The target is a DUF6922 domain-containing protein from Bacteria candidate phyla.

Target sequence: MKKKKMSLPQNNAAQFRHLFWFLNAGKLDVSQDKNLIIHQVLSHGSMDDVRRLFQMYGQPTIRREFKKPKPGLYYPSILNFVQYLLGVKKLDKKKYLKKIYAAPLRNFRR

Starting nanobody, numbered sequentially along the chain: QVQLQESGGGLVQAGGSLRVSCAASGRGLGRYALAWFRQAPGKEREFLAAMILGVLPEYGDSVRGRFTISRDYAKNSVDLQLDGLRPEDTAVYYCAATRDSGNVDDPDAADYWGQGTQVTVSS

Modelled complex:
């Protein structure tokens, strides 16, 4: 009986609605949009949001999707934290960082 | 639901130091990143620093190396240490809270603001 009630909150992308102000996030699909949801929560969410993300997808799925980069989302400190959290040894950080922190900006300052 | 109270502002001579504190309380506070901004007369609010995920500091370019953000768990506050102060640092210093930890440097992303604390740096 309780399993059905608990699985609904864990599979509901609406719990992350506050992070998808640029979309009508009530229509996000937890399976088809998992790469978008995972990256948005990892880059913009609270620690509570991250915990809920792990409950929804599990660590192996989150790690796999995280390795498929989305550009322009991460501050360096958050990216370093997420890399550590997920145990990713090598990461091309410029593919993840907000544009102002990418390698071309660093070269521009030279 | 989140209340922010800044303190620690005042008058200080150039080259001096000051510590401003943001006491935060309210329901769901752990879901918010806390950030410091400042606003000089006639200027836009400028991002200074944020504490993301409760422990990760991020800094604005103009203050990197001079200002240090830290958390005081005993006071449940996020503090900003202001070192090497210059007259151009004169401003009202504001604490902000946002649920969007990926846009802490955008004042339009802030959900709550404190009342501000005045910092004045004399020549």
């Amino acid at each position: 009986m309780k399993k059905k009630k608990m699985s609904l909150p864990q599979n509901n992308a609406a719990q992350f609605r506050h992070l998808f102000w640029f979309l009508n996030a009530g229509k996000l699909d937890v399976s088809q949009d998992k790469n978008l949801i995972i990256h948005q929560v990892l880059s913009h969410g609270s620690m509570d949001d991250v915990r809920r993300l792990f409950q929804m997808y599990g660590q192996p799925t989150i790690r796999r999707e995280f390795k498929k980069p989305k550009p322009g989302l991460y501050y360096p400190s958050i990216l370093n934290f997420v890399q550590y959290l997920l145990g990713v040894k090598k990461l091309d950080k410029k593919k993840y960082l907000k544009k102002i922190y990418a390698a071309p900006l660093r070269n521009f300052r030279r | 639901q989140v209340q922010l109270q800044e303190s620690g502002g005042g008058l200080v001579q150039a080259g001096g130091s000051l510590r401003v504190s943001c006491a935060a309380s309210g329901r769901g506070l752990g879901r918010y990143a806390l950030a410091w901004f400042r606003q000089a007369p006639g200027k836009e609010r400028e991002f200074l620093a944020a504490m993301i995920l409760g422990v990760l500091p991020e800094y604005g370019d103009s203050v990197r190396g001079r200002f240090t953000i830290s958390r005081d768990y005993a006071k449940n506050s996020v503090d900003l240490q202001l070192d090497g102060l210059r007259p151009e640092d004169t401003a009202v210093y504001y604490c902000a809270a946002t649920r969007d930890s990926g846009n802490v440097d955008d004042p339009d992303a802030a959900d709550y603001w404190g009342q501000g604390t005045q910092v004045t740096v004399s020549s």

Nothing here rests on a binding measurement; every structure and every effect is predicted.

We begin with I52->M, in the binder's CDR2. Compared with the starting design, this variant shows a large loss of predicted affinity. The isoleucine rests against the target's Y75 and I78, and with methionine the complex can no longer be modelled with confidence. Both side chains are hydrophobic, so shape may be the issue: isoleucine is compact and branches next to the backbone, while methionine is long and flexible. We keep the starting design.

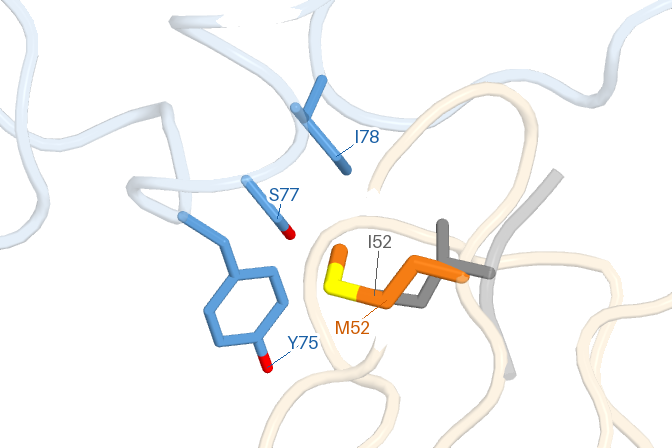
I52->M laid onto the earlier design's pose near target Y75, S77 and I78, with the old side chain in gray, the new one in orange and target residues in blue. Each close-up shows one of several predicted models, with close polar atoms joined by dashes; the text follows the consensus of the predictions, so the two can differ.

Let's talk about R31->S/L56->V/P57->L. This combination badly hurts predicted binding and leaves no reliable model of the complex. In the starting design, R31 of CDR1 forms a salt bridge with the target's D48, though it also lies near the positive charge of the target's R52. In CDR2, L56 lies against target S77, I78 and F81, and P57 only grazes S77. Serine cannot make the salt bridge, valine has less reach than leucine, and losing proline may loosen the loop. Any of these could contribute, and we take none forward.

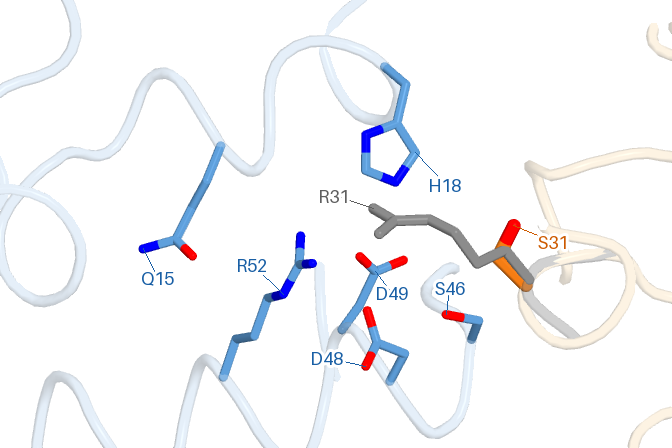
R31->S laid onto the earlier design's pose, with target residues including S46, D48 and R52.

Following R31->P on its own, the binder is expected to hold the target far less tightly, and its placement becomes uncertain. Like serine, proline has no charge to pair with the target's D48. It also restricts the backbone and removes an amide hydrogen, so we cannot separate a lost salt bridge from a distorted CDR1. The arginine stays.

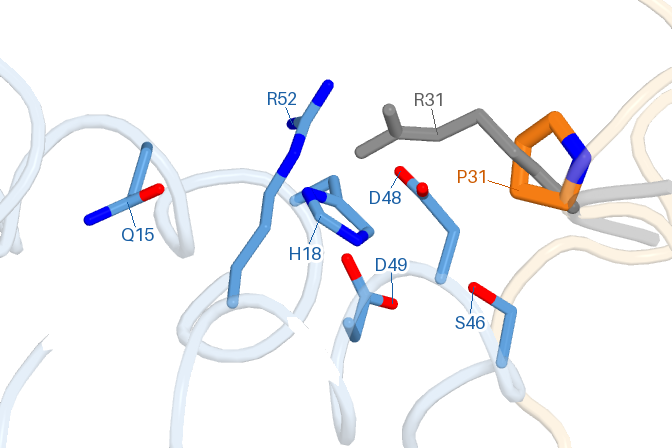
R31->P laid onto the earlier design's pose, near target S46, D48 and R52.

Once L53->Y/N103->L/D105->L is made, the predicted interaction is strengthened. In CDR2, Y53 covers the same target residues as the leucine did, S46, M47 and F81, now with an aromatic ring. In CDR3, N103 only brushed the target's H44, Y75 and K98, whereas L103 settles against H44. L105 keeps the backbone hydrogen bond to target Y75 and trades aspartate's side-chain hydrogen bond for packing against that residue.

The neighbors adjust too. The binder's D100 gains a hydrogen bond to target H44, S101 to the backbone of G45, and the G102 backbone to Y75, while I52 loses touch with Y75. Putting nonpolar surface against the target's rings plausibly helps, although no single swap can claim the credit. With all three, this becomes the best design so far.

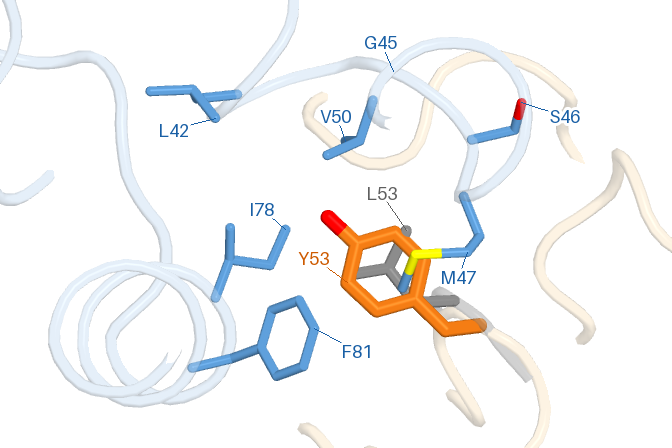
L53->Y, with surrounding target residues including S46, M47 and F81.

Bearing E58->A/R99->S/G102->D, the binder is predicted to bind much less strongly, with no dependable bound structure. In the best design so far, E58 of CDR2 leans on target Y75 and hydrogen-bonds to the target's Y101 and to both the side chain and backbone of S77. In CDR3, R99 rests on target H18, and the G102 backbone hydrogen-bonds to Y75 and K98. Alanine cannot make glutamate's side-chain bonds, serine offers less surface than arginine, and aspartate adds bulk and charge. With so many possible causes, we simply set the variant aside.

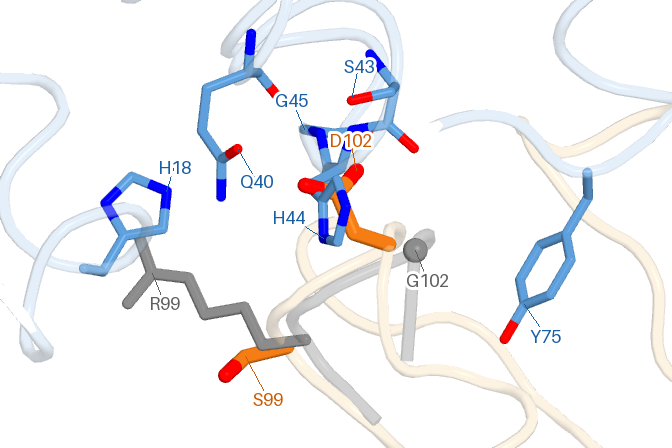
G102->D and R99->S laid onto the earlier design's pose, with target residues including H18, H44 and Y75.

Predicted binding after D100->L, in CDR3, improves. The aspartate sits against the target's H44 and hydrogen-bonds to it; leucine gives that up and lies against the target's W21 instead. The binder's L103 now reaches W21 as well, and G102 gains a backbone-to-backbone hydrogen bond with target S43. This is a single swap, so we can credit it directly. The likely reason is that covering a tryptophan with nonpolar side chains is worth more here than a bond from a charged group, which is costly to pull out of water. We carry L100 forward.

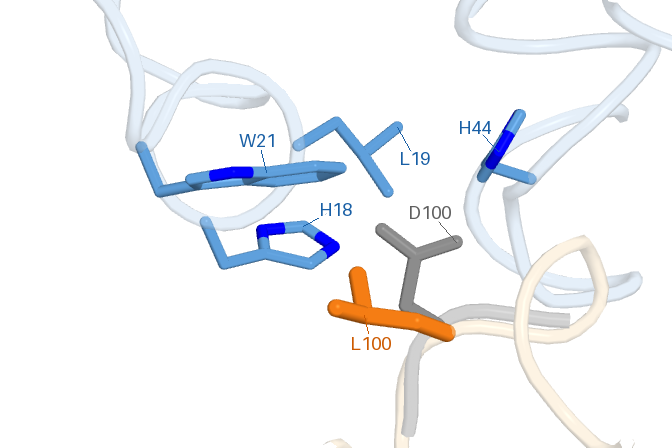
D100->L beside target H18, L19, W21 and H44.

In comparison with the best design so far, the binder carrying Y53->F shows a loss of predicted affinity. Phenylalanine meets the same target residues as tyrosine, S46, M47 and F81, so the contacts do not explain the drop. The only chemical difference is the hydroxyl, which appears to be useful even though no hydrogen bond to the target is evident. We stay with tyrosine.

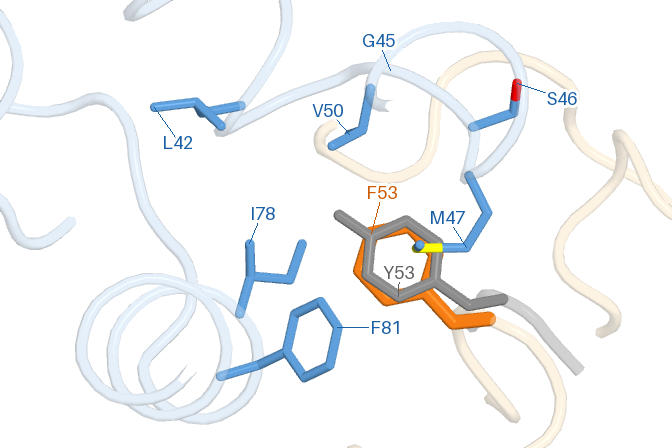
Y53->F among target residues including S46, M47 and F81.

Now consider E58->Q/G102->D/L105->P. It is predicted to hurt binding severely, and the binder finds no convincing position on the target. Glutamine keeps the length of E58 but removes the charge from a group that hydrogen-bonds to target S77. Aspartate again replaces G102, whose backbone now bonds to target S43, Y75 and K98. Proline constrains position 105, where leucine touches Y75 through both backbone and side chain. G102->D is shared with an earlier variant that also fared badly, which makes it a suspect, but it is not isolated here. These swaps are dropped.

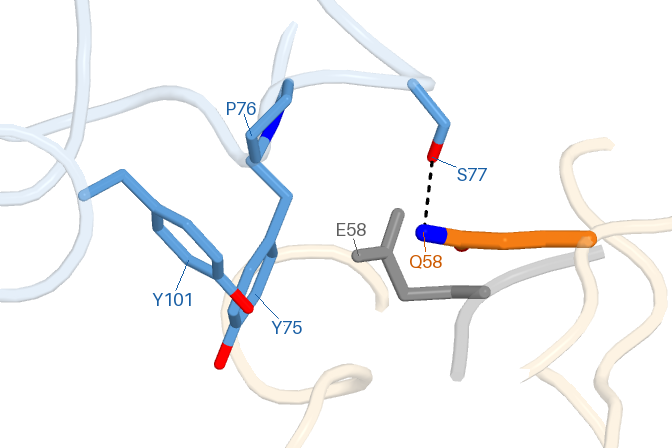
E58->Q beside target Y75, P76, S77 and Y101.

With R31->L/L103->Y/L105->T in place, the binder is expected to bind far less tightly, and again the model of the complex is unreliable. In the best design so far, R31 makes only glancing contact with target S46 and D48, so a lost salt bridge is not an obvious explanation. L103 lies against the target's W21 and H44, where tyrosine may be too large. Threonine at 105 would offer target Y75 a smaller, more polar surface than leucine does. We cannot tell which matters most, and we keep none.

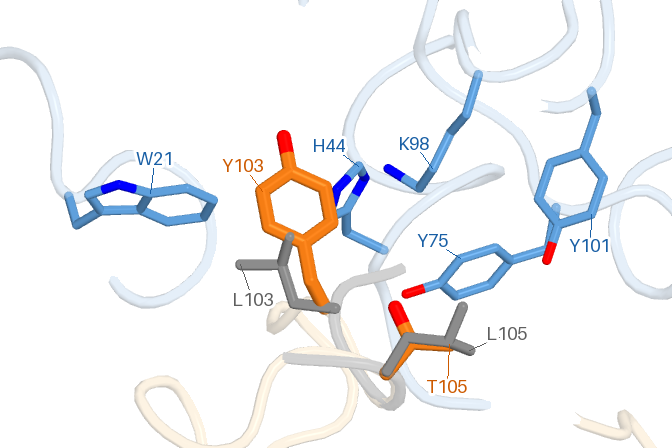
L103->Y and L105->T laid onto the earlier design's pose, with target residues including W21, H44 and Y75.

Once L103->G is made, the predicted interaction is severely undermined, to the point that no bound arrangement can be trusted. Glycine removes the whole side chain that covers the target's W21 and H44, and it gives CDR3 more freedom to move. Lost packing and a floppier loop are both reasonable explanations, and either argues for a substantial side chain here. L103 remains.

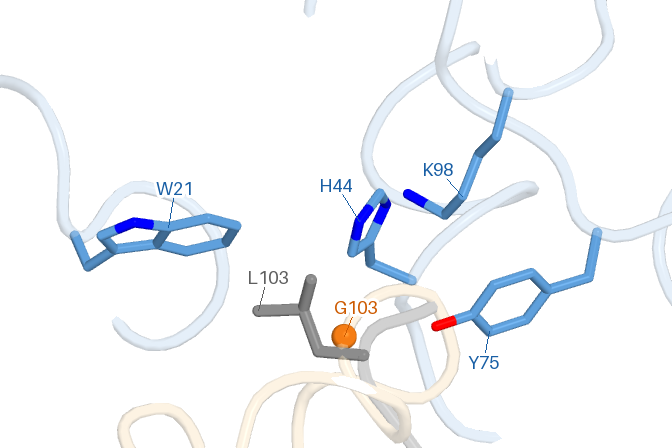
L103->G with target W21, H44, Y75 and K98.

Bearing Y53->N/L56->T/L100->I, the binder is modelled as binding much less strongly, without a well-defined placement. Y53 and L56 together cover the target's S46, M47, S77, I78 and F81, a patch with considerable hydrophobic surface. Asparagine and threonine are smaller and more polar, and would probably cover it poorly. The swap at 100, against target W21, is chemically the mildest, but this variant cannot tell us its separate effect. The best design so far is unchanged.

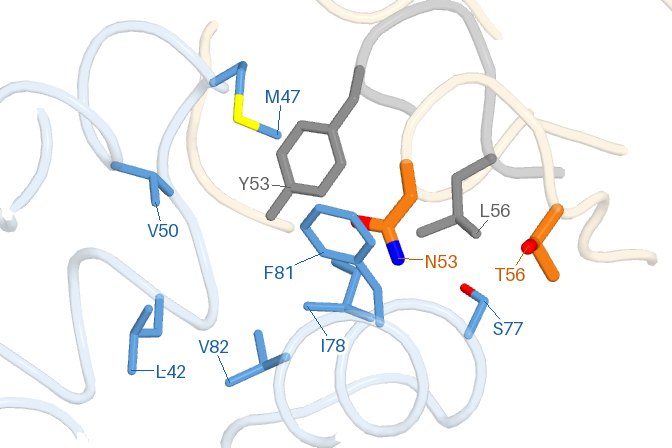
Y53->N and L56->T laid onto the earlier design's pose, with target residues including M47, S77, I78 and F81.

Computed binding after L100->I/S101->L improves. Where leucine at 100 rested on the target's W21, isoleucine reaches L19 and H44 as well. At 101, serine lay against target H44 and hydrogen-bonded to the backbone of G45. Leucine gives up those contacts and lies against S46, while preserving the backbone-to-backbone hydrogen bond with H44. The binder's G102 also loses its bond to target S43.

Broader nonpolar contact seems to outweigh the lost hydrogen bonds, though we cannot divide the gain between the swaps. We also learn that I100 can be accommodated, which points toward the CDR2 swaps as the trouble in the previous variant. Both I100 and L101 go forward.

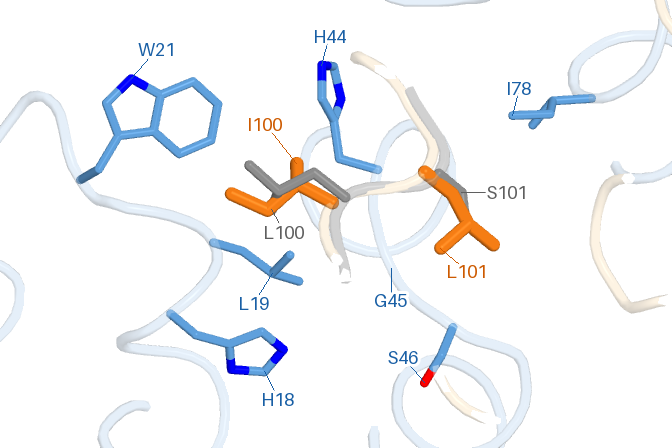
S101->L and L100->I, with target residues including L19, W21, H44 and S46.

Relative to the best design so far, the binder carrying L56->E shows a steep loss of predicted affinity, and its position on the target is unresolved. Leucine here lies against the target's S77 and F81. Glutamate would press a negative charge toward the phenylalanine ring, which can do little to replace the water that charge loses. This single swap supports the idea that position 56 needs a hydrophobic side chain, and we keep leucine.

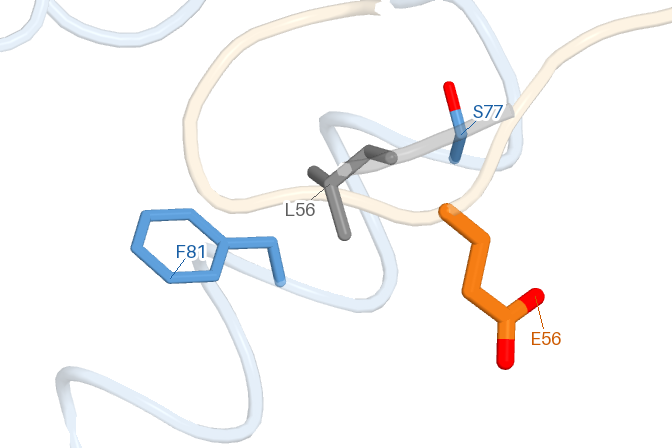
L56->E laid onto the earlier design's pose, next to target S77 and F81.

Let's turn to L103->I. It leaves predicted binding about the same. Leucine touches both W21 and H44 of the target, while isoleucine keeps only the contact with W21. Set beside the glycine result, this suggests that an aliphatic side chain of this size against the tryptophan matters more than its exact branching. With no gain, L103 stays.

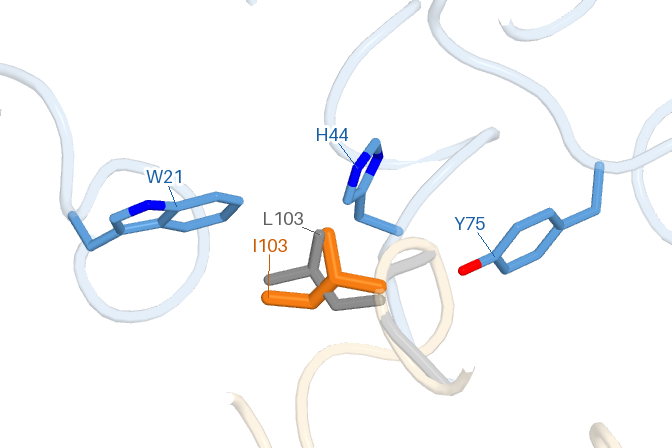
L103->I near target W21, H44 and Y75.

Following L105->I, the binder is expected to hold the target about as tightly as the best design so far. Isoleucine keeps both the backbone hydrogen bond to the target's Y75 and the packing against it. Elsewhere, the binder's E58 loses its hydrogen bond to the backbone of target S77, with no evident net cost. Position 105 seems to accept either branching pattern, and we continue with leucine.

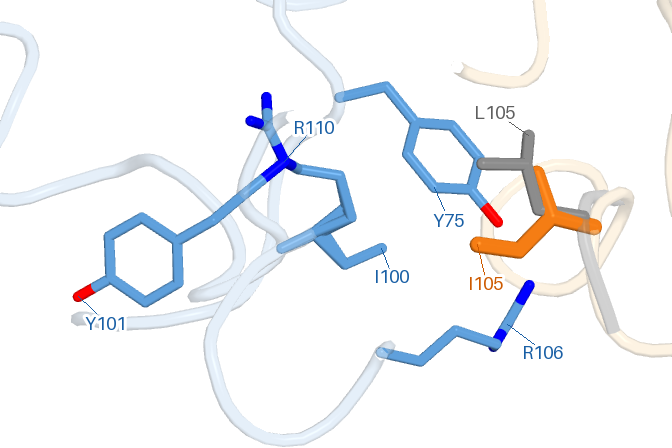
L105->I, with the target's Y75, I100 and Y101 among the residues drawn.

Once L105->M is made, the predicted interaction is strengthened. Methionine has the same backbone hydrogen bond and the same packing partner as leucine, the target's Y75, so the contacts alone do not account for the gain. Perhaps its flexible chain and polarizable sulfur fit the aromatic ring better than either branched side chain does. Notice that methionine was strongly disfavored at binder position 52, so its value depends on where it sits. The M105 variant is now the best design so far.

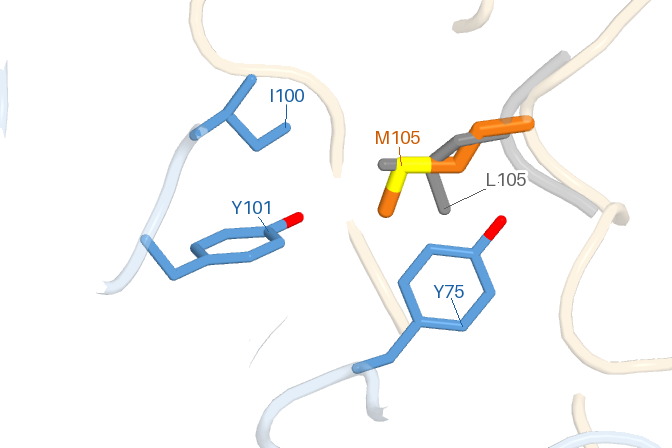
L105->M beside the target's Y75, I100 and Y101.

Bearing G102->D alone, the binder is predicted to bind far less strongly, and no trustworthy complex emerges. Glycine uses its backbone to hydrogen-bond to the target's Y75 and K98. One might expect an aspartate to pair with that lysine, but there may be no room for a side chain, or the loop may need a backbone shape that favors glycine. This swap could by itself account for the two earlier losses that included it, so those say little about the swaps that accompanied it. G102 is retained.

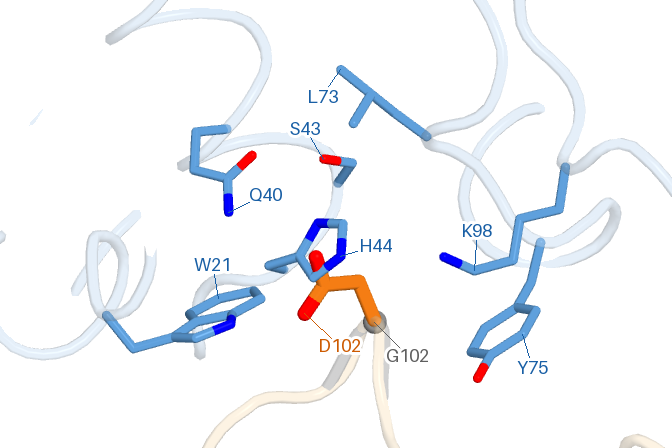
G102->D laid onto the earlier design's pose, with target residues including S43, H44, Y75 and K98.

Predicted binding after G102->E deteriorates sharply, again without a credible bound structure. Glutamate reaches farther than aspartate, yet the extra length does not rescue a position whose contacts with target Y75 and K98 run through the backbone. Crowding or backbone strain would fit both results. Since both replacements are acidic, so would an unwelcome negative charge. We keep glycine.

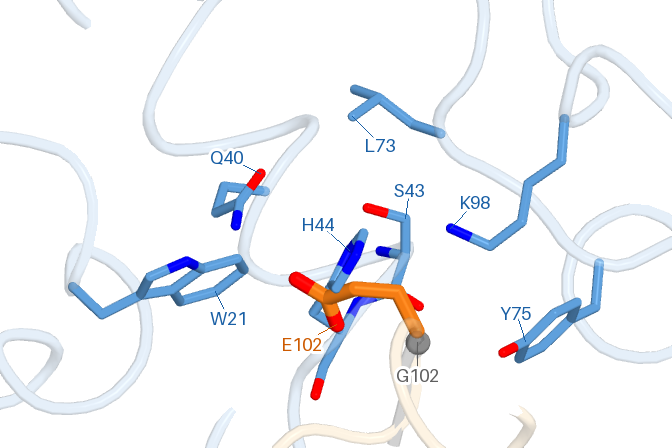
G102->E laid onto the earlier design's pose, with target residues including S43, H44, Y75 and K98.

The best design overall is therefore the M105 variant, which differs from the start by L53->Y/D100->I/S101->L/N103->L/D105->M. It is predicted to bind far better than the starting nanobody, and its interface is modelled with confidence.

Final sequence: QVQLQESGGGLVQAGGSLRVSCAASGRGLGRYALAWFRQAPGKEREFLAAMIYGVLPEYGDSVRGRFTISRDYAKNSVDLQLDGLRPEDTAVYYCAATRILGLVMDPDAADYWGQGTQVTVSS

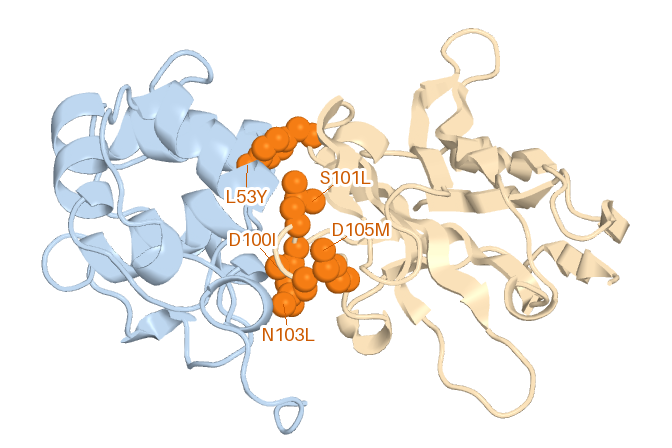
The whole final complex, with the target in pale blue, the binder in pale orange and the side chains that differ from the start as orange spheres.

So what does this target want? The predictions favor a CDR3 that holds on through its backbone and covers the target's rings with nonpolar side chains. The backbone of binder L101 bonds to target H44, that of G102 to Y75 and K98, and those of V104 and M105 to Y75. Around this framework, they favor aliphatic residues at 100 and 103 against target W21 and H44, with leucine or isoleucine serving at 103. Leucine at 101, favored together with I100, lies over target G45 and S46, and methionine is preferred at 105 against Y75. The binder's R99 rests on target H18, though it was never changed alone.

In CDR2, the predictions favor isoleucine at 52 against target I78, tyrosine with its hydroxyl at 53 over S46, M47 and F81, and leucine at 56 against S77 and F81. The binder's E58 supplies hydrogen bonding to S77, but its separate worth is untested. R31 in CDR1 is the cautious choice, since every variant replacing it fared badly, even though it ends up near the target's R52 without its original salt bridge.

The predictions argue against acidic side chains at binder positions 56, 100 and 102, glycine at 103, proline at 31, methionine at 52 and phenylalanine at 53. Above all, they favor keeping glycine at 102 and surrounding it with well-fitted hydrophobic side chains.